# Designing a minibinder against a DUF5615 domain-containing protein

An exposed β-strand rich in lysine and arginine poses a mixed chemical problem: its backbone offers hydrogen bonds, while its long side chains combine hydrocarbon stems with positively charged tips. Such a strand formed the site on this target, a bacterial DUF5615 domain-containing protein. All structures and binding outcomes below were computed, and none was checked by experiment.

Target sequence: MLKFVIDEDMPRSKAKILKTKGYETLDVRNCGLRGASDDEVFRFAQKEKAVILTGDLGFGNLLYFPVSSHYGIVITHFPNEISTSELNNQIIKAFDNLIETDFKGNLIILEPGKIRIRRK

Starting 79-residue minibinder: NKPIRMLKETKLGGAKVVAEMQQIENAKGPALVIDMTLLKTGESKRIIILAQNIPQMKNLEEVVLEEYEEFLKEVEENQ

In silico complex, binder last:
Amino acid sequence: MLKFVIDEDMPRSKAKILKTKGYETLDVRNCGLRGASDDEVFRFAQKEKAVILTGDLGFGNLLYFPVSSHYGIVITHFPNEISTSELNNQIIKAFDNLIETDFKGNLIILEPGKIRIRRK
Amino acid sequence: NKPIRMLKETKLGGAKVVAEMQQIENAKGPALVIDMTLLKTGESKRIIILAQNIPQMKNLEEVVLEEYEEFLKEVEENQ
């Protein structure tokens, strides 16, 4: 069962939706990581053996966050005007097309109707 | 439903591209799955596009070539 660290820039409702899918969630805002750098969030996720869920494209820098070095990074890259409800809906649809082995070590970028997976 | 297969030469060596429409179990319809692998390094990228989100104005080969070009650009920029 996968555990997710939910970055500060994600809507709080995301943790609830992932919990209803049976995932364990850790919202950085509830873990003493408000205002934390990407590197601090990454180290916390490594400690927890967790997938990072974020809207920050900075986590897509493969030189800083190499493929196979982590437990998974999921970046949501949607238009800024997207509603929270539609964003959550798109994430659910994307996760319905993924299996557990798609996450560990991989960079996943979610876009409207498209899933991009960089792996080794 | 014939797989699209390509071998392209780059300064980084060849790249294998395989693309096929697939019905993913538990998914809400068919998806175009594009797998791209650099032959020299083994670096790879998979793209999953739900069929309903494939632009109607493009054929599947055009979609695959666009993703392939973006993958090569990304790899070159990370060198």

The binder's fourth strand paired with the target strand, with backbone hydrogen bonds joining Ser44, Arg46, Ile48 and Leu50 to target Arg119, Ile117, Ile115 and Gly113, respectively. Asp35 formed a salt bridge with target Arg119, Glu43 and Glu74 with target Arg118, and Glu67 with target Lys114 and Arg116. Throughout, residues belong to the binder unless marked as the target's, and each candidate was built on and compared with the current lead.

1. Changing Ile47 to Val and Asn78 to Glu was predicted to boost binding. On the helix, Glu78 formed a salt bridge with target Arg118, which asparagine had only grazed, while Val47 kept the strand's packing against target Lys114 and Arg116. The new charge pair was a plausible cause, though not isolated. Both changes were carried forward.

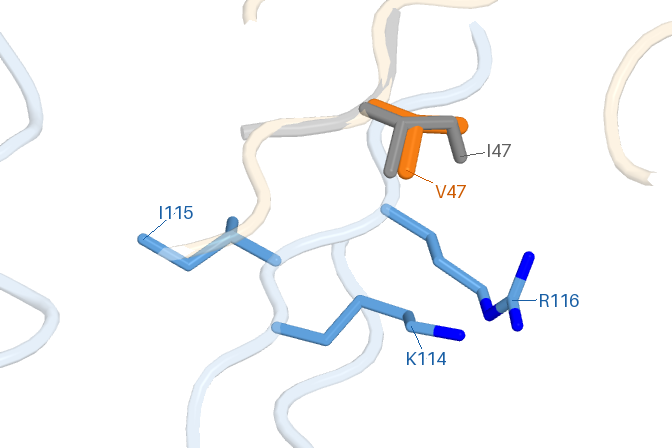
Ile47 to Val beside target Lys114, Ile115 and Arg116, with the old side chain gray, the new one orange and target residues blue. These views use one predicted model apiece and draw its polar contacts as dashes; only those that persist from model to model count as bonds in the text.

2. With Lys45 to Arg and Glu74 to Ser, predicted binding was essentially unchanged. Ser74 gave up the salt bridge to target Arg118, and Arg45 held positive charge near both target Arg116 and Arg118. That bridge appeared dispensable here, perhaps because Glu43 and Glu78 remained. Neither change was kept.

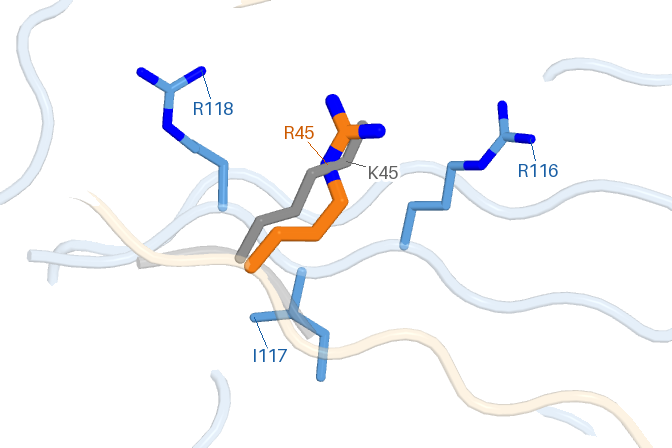
Lys45 to Arg beside target Arg116, Ile117 and Arg118.

3. Lys45 to Trp together with Ile48 to Tyr reduced predicted binding. Tyr48 kept its backbone bond and reached target Ile117, but Arg46 lost its packing there. Trp45 lay against target Arg118, which Phe71 no longer contacted. The two large rings may have displaced their neighbours' contacts.

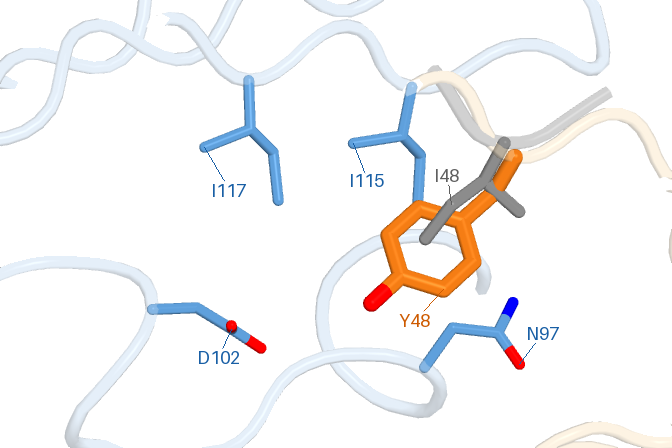
Ile48 to Tyr among target Asn97, Asp102, Ile115 and Ile117.

4. Ala27 to Tyr and Leu50 to Ser left predicted binding about level. From its loop, Tyr27 gained packing against target Asn97 and Ile115, whereas Ser50 retained only the backbone bond to target Gly113. Gain and loss may have cancelled, and the current lead stood.

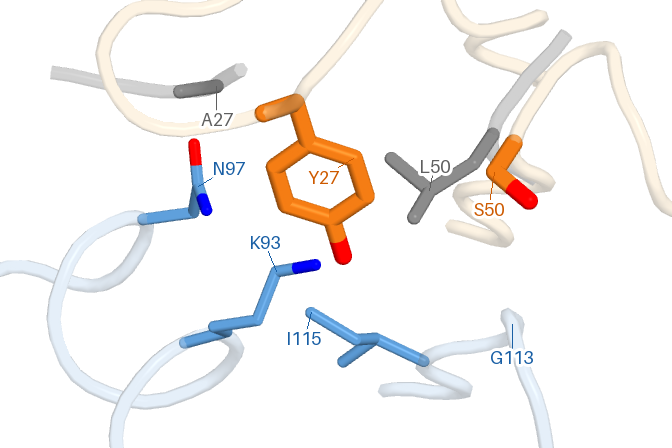
Ala27 to Tyr and Leu50 to Ser, with target Lys93, Asn97, Gly113 and Ile115.

5. Glu74 to Lys and Glu78 to Gln were predicted to diminish binding sharply. Both helix salt bridges to target Arg118 disappeared: Lys74 scarcely reached it, and Gln78 offered only a hydrogen bond. A neutral amide and a base were apparently poor substitutes for two acids beside this arginine.

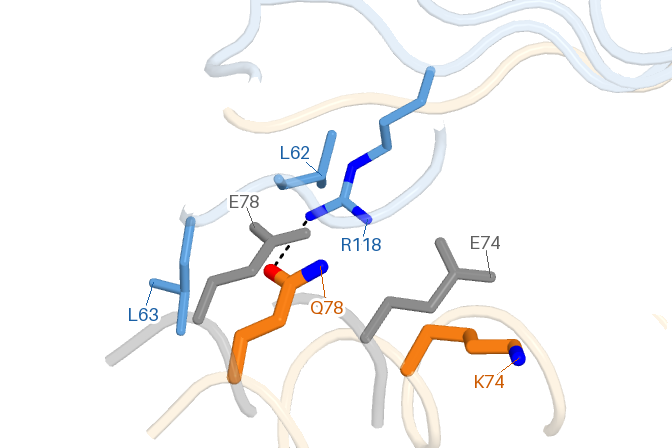
Glu74 to Lys and Glu78 to Gln near target Leu62, Leu63 and Arg118.

6. Glu78 to Arg, made alone, greatly reduced predicted binding. Arg78 rested against target Leu62 and Leu63 but put a positive charge beside target Arg118, where there had been a salt bridge. This single change suggested that charge complementarity at position 78 outweighed the added packing.

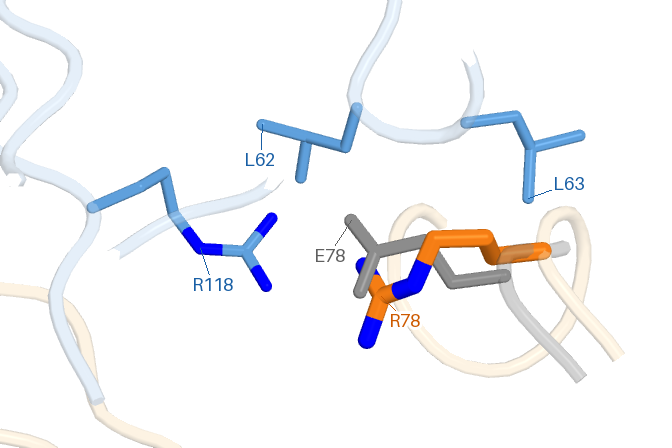
Glu78 to Arg near target Leu62, Leu63 and Arg118.

7. For Met57 to Tyr with Glu74 to Ser, predicted binding was reduced. Loop position 57 made no lasting target contact in either form. Ser74 replaced the salt bridge to target Arg118 with a hydrogen bond, and Asp35 lost its bridge to target Arg119. Since candidate 2 had tolerated Ser74, the serine could not simply be blamed.

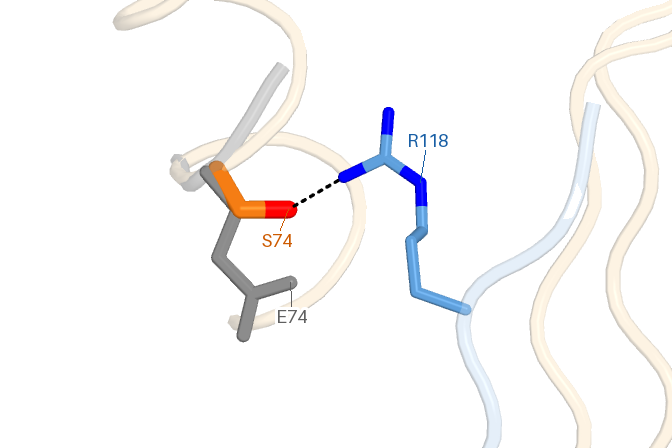
Glu74 to Ser beside target Arg118.

8. Changing Arg46 to Trp and Glu74 to Gln was predicted to diminish binding severely. Arg46 had lain against target Ile117 and Arg119, and Glu74 had paired with target Arg118. The candidate could not be placed reliably on the target, so no new contacts were available to explain the loss.

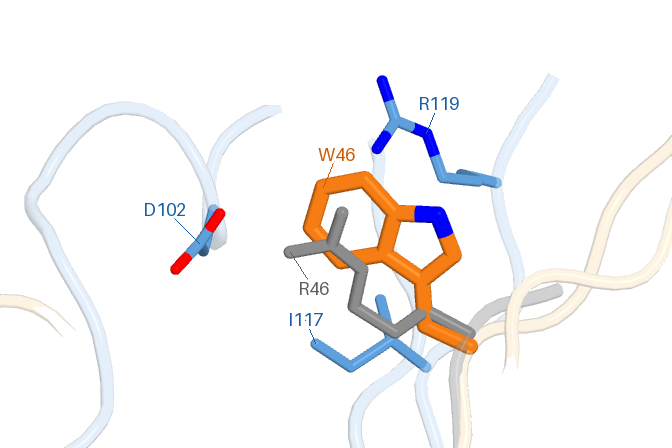
Arg46 to Trp with target Asp102, Ile117 and Arg119.

9. Arg46 to Lys made no appreciable difference to predicted binding. Lysine preserved the backbone bond to target Ile117 and the packing against target Ile117 and Arg119, with its charge still near the latter. Either long, flexible side chain seemed to serve, and Arg46 stayed.

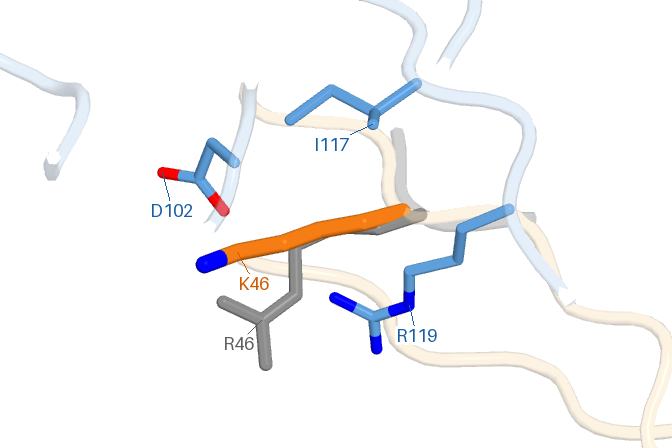
Arg46 to Lys with target Asp102, Ile117 and Arg119.

10. Gly29 to Glu and Lys45 to Trp improved predicted binding. Trp45 still lay against target Arg118 and removed a positive charge from beside target Arg116, while Glu29, in a loop, made no persistent contact. A more negative binder may have suited the basic site, but the two contributions were not separated. This candidate became the current lead.

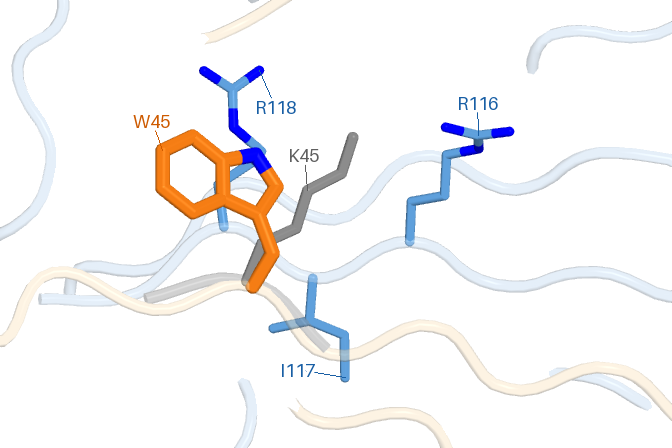
Lys45 to Trp beside target Arg116, Ile117 and Arg118.

11. With Asn26 to Leu and Glu67 to Ala, predicted binding was greatly reduced, and no dependable model of the complex emerged. Loop residue Asn26 had only brushed target Asp96, whereas Glu67 on the helix had formed a salt bridge with target Lys114. Losing the acid seemed the likelier cause, although neither change was tried alone.

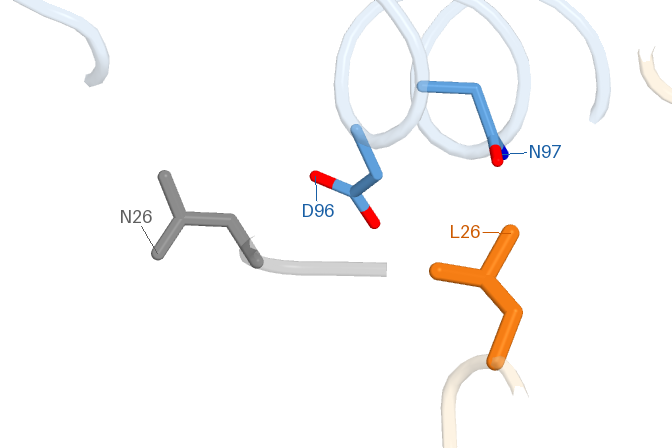
Asn26 to Leu, laid onto the earlier design's pose, near target Asp96 and Asn97.

12. Ile48 to Phe and Ile49 to Glu were predicted to diminish binding markedly. These isoleucines, in the paired strand, had rested against target Ile115 and Lys114, respectively. The candidate's bound arrangement was too uncertain to interpret. An acid near lysine might look attractive, but removing two β-branched residues could have weakened the strand itself.

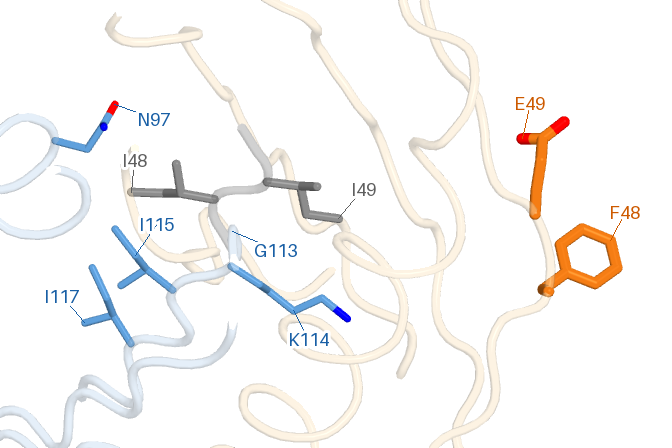
Ile48 to Phe and Ile49 to Glu, laid onto the earlier design's pose, near target Lys114, Ile115 and Ile117.

13. Gln22 to Arg, combined with Trp45 to Lys, was predicted to boost binding. Arg22, on the second strand, had no stable target contact. The restored Lys45 lay along target Arg116 and Arg118 despite their like charge, Phe71 regained target Arg118, and Glu70 replaced Glu74 in a bridge to target Arg116. Recovered packing may have helped, though an indirect effect of Arg22 remained possible. Both changes entered the current lead.

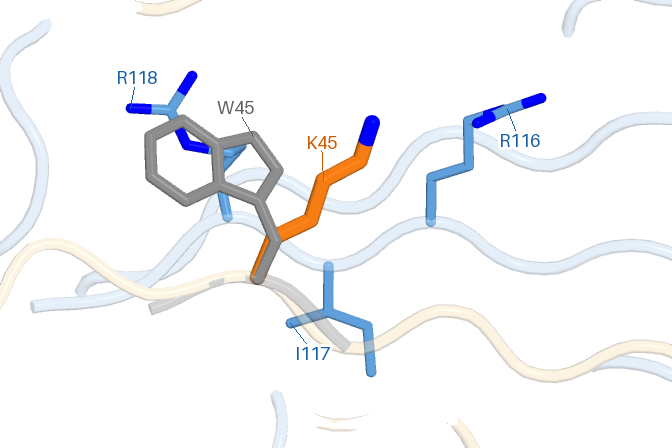
Trp45 to Lys beside target Arg116, Ile117 and Arg118.

14. Leu50 to His reduced predicted binding. Histidine kept leucine's contacts with target Lys93 and Gly113 and added a hydrogen bond to target Asn97, but Ala27 lost its backbone bond to target Asp96. The polar ring may have gained its bond at the expense of that loop's fit.

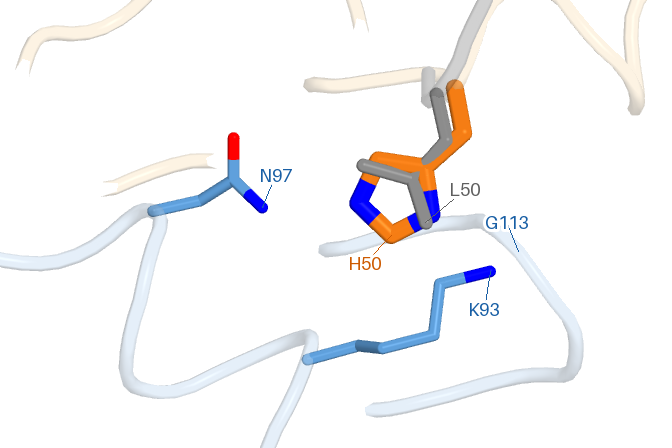
Leu50 to His among target Lys93, Asn97 and Gly113.

15. After Asn53 to Ser and Phe71 to Ala, predicted binding was reduced. Ser53 still touched target Gly113 from its loop, but Ala71 could not reach target Arg118 as the aromatic ring had. Lys45 and Glu70 also lost their contacts with target Arg116. The contacts pointed toward the missing ring, without isolating it.

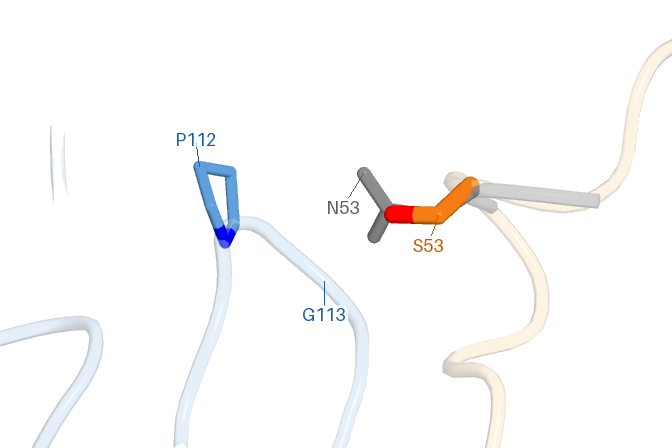
Asn53 to Ser beside target Pro112 and Gly113.

16. Ala27 to Met and Glu78 to Phe were predicted to diminish binding strongly. Met27 traded the backbone bond to target Asp96 for packing against target Asn97, and Phe78 traded the salt bridge to target Arg118 for contact with target Leu63. Nonpolar contact apparently did not repay the lost polar interactions.

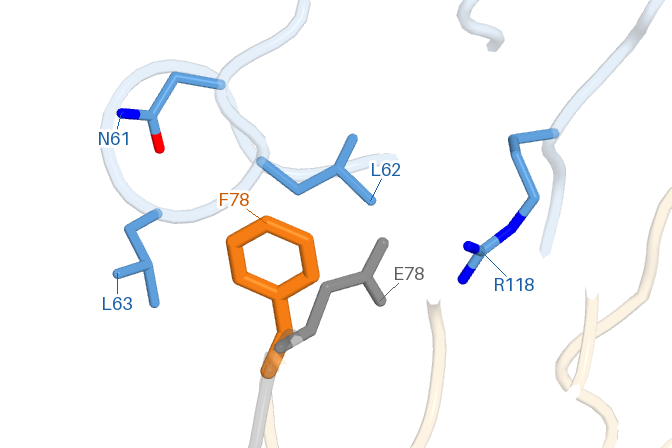
Glu78 to Phe near target Asn61, Leu62, Leu63 and Arg118.

17. Pairing Arg46 to Trp with Glu78 to Phe greatly reduced predicted binding. Trp46 kept the backbone bond to target Ile117 and lay against target Arg119 without charge repulsion. Phe78 met target Leu62 and Leu63 but forfeited the bridge to target Arg118, a loss shared with candidates 5, 6 and 16 and probably important here.

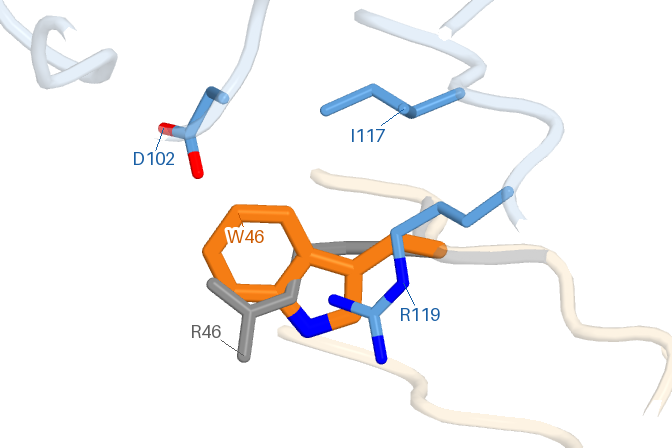
Arg46 to Trp with target Asp102, Ile117 and Arg119.

18. Ile24 to His and Lys45 to Tyr were predicted to diminish binding. In its loop, His24 added a hydrogen bond to the backbone of target Asp96, and Tyr45 replaced like-charge proximity to target Arg116 with a hydrogen bond. However, Ala27 and Glu70 lost their respective bonds to those same residues, so the new interactions may merely have displaced existing ones.

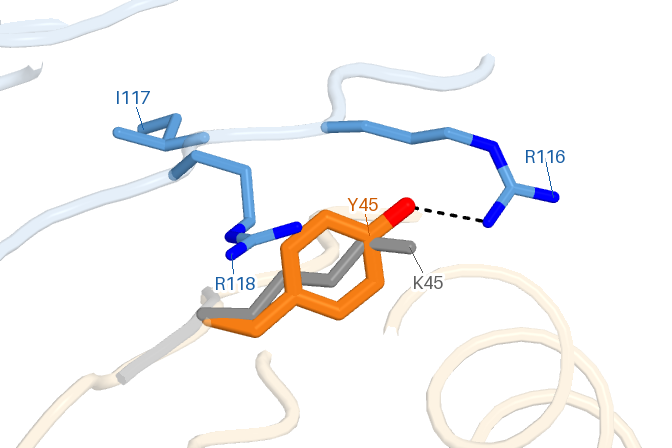
Lys45 to Tyr beside target Arg116, Ile117 and Arg118.

19. Val75 to Leu improved predicted binding and was kept. Both side chains only grazed target Arg118, while Ile48 lost contact with target Asn97 and Glu70 with target Arg116, so the contacts did not explain the gain. Leucine's greater preference for helices offered one possible reason.

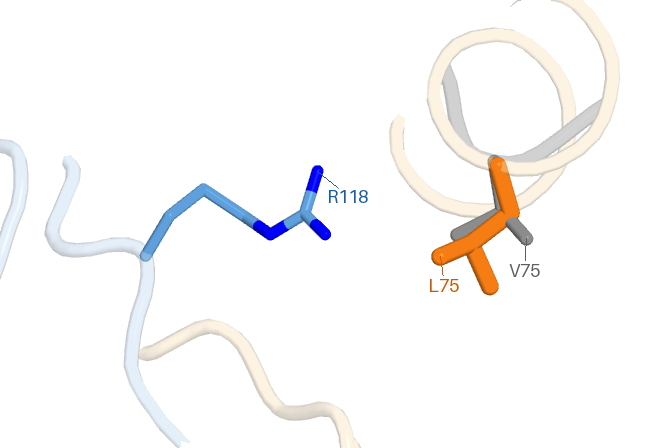
Val75 to Leu beside target Arg118.

Candidate 19 was the best design overall, with predicted binding greatly improved over the start. It carried Gln22 to Arg, Gly29 to Glu, Ile47 to Val, Val75 to Leu and Asn78 to Glu.

Final sequence: NKPIRMLKETKLGGAKVVAEMRQIENAKEPALVIDMTLLKTGESKRVIILAQNIPQMKNLEEVVLEEYEEFLKELEEEQ

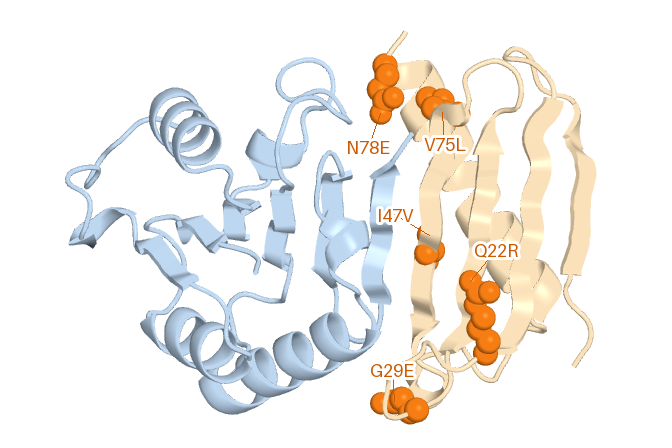
The final complex, with the target pale blue, the binder pale orange and side chains that differ from the start as orange spheres.

The predictions favored a binder that paired with the target strand through the backbone of positions 44, 46, 48 and 50 and surrounded its basic side chains with acids: Asp35 for target Arg119, Glu67 for target Lys114 and Arg116, and Glu43, Glu74 and Glu78 for target Arg118. The case for glutamate was clearest at 78, since every candidate that removed it had much weaker predicted binding, whereas Glu74 was dispensable in one setting.

For packing, the predictions favored β-branched aliphatic residues at 47 to 49, leucine at 50 and 75, phenylalanine at 71, and arginine or lysine at 46. Position 45 accepted several side chains depending on context, with lysine in the best design. They argued against a positive charge at 78, histidine at 50 and, less certainly because those changes came in pairs, aromatic rings at 46 or 48 and removal of the acid at 67. Extra contacts generally brought no predicted benefit when they cost the Glu78 salt bridge or the backbone bond from Ala27 to target Asp96.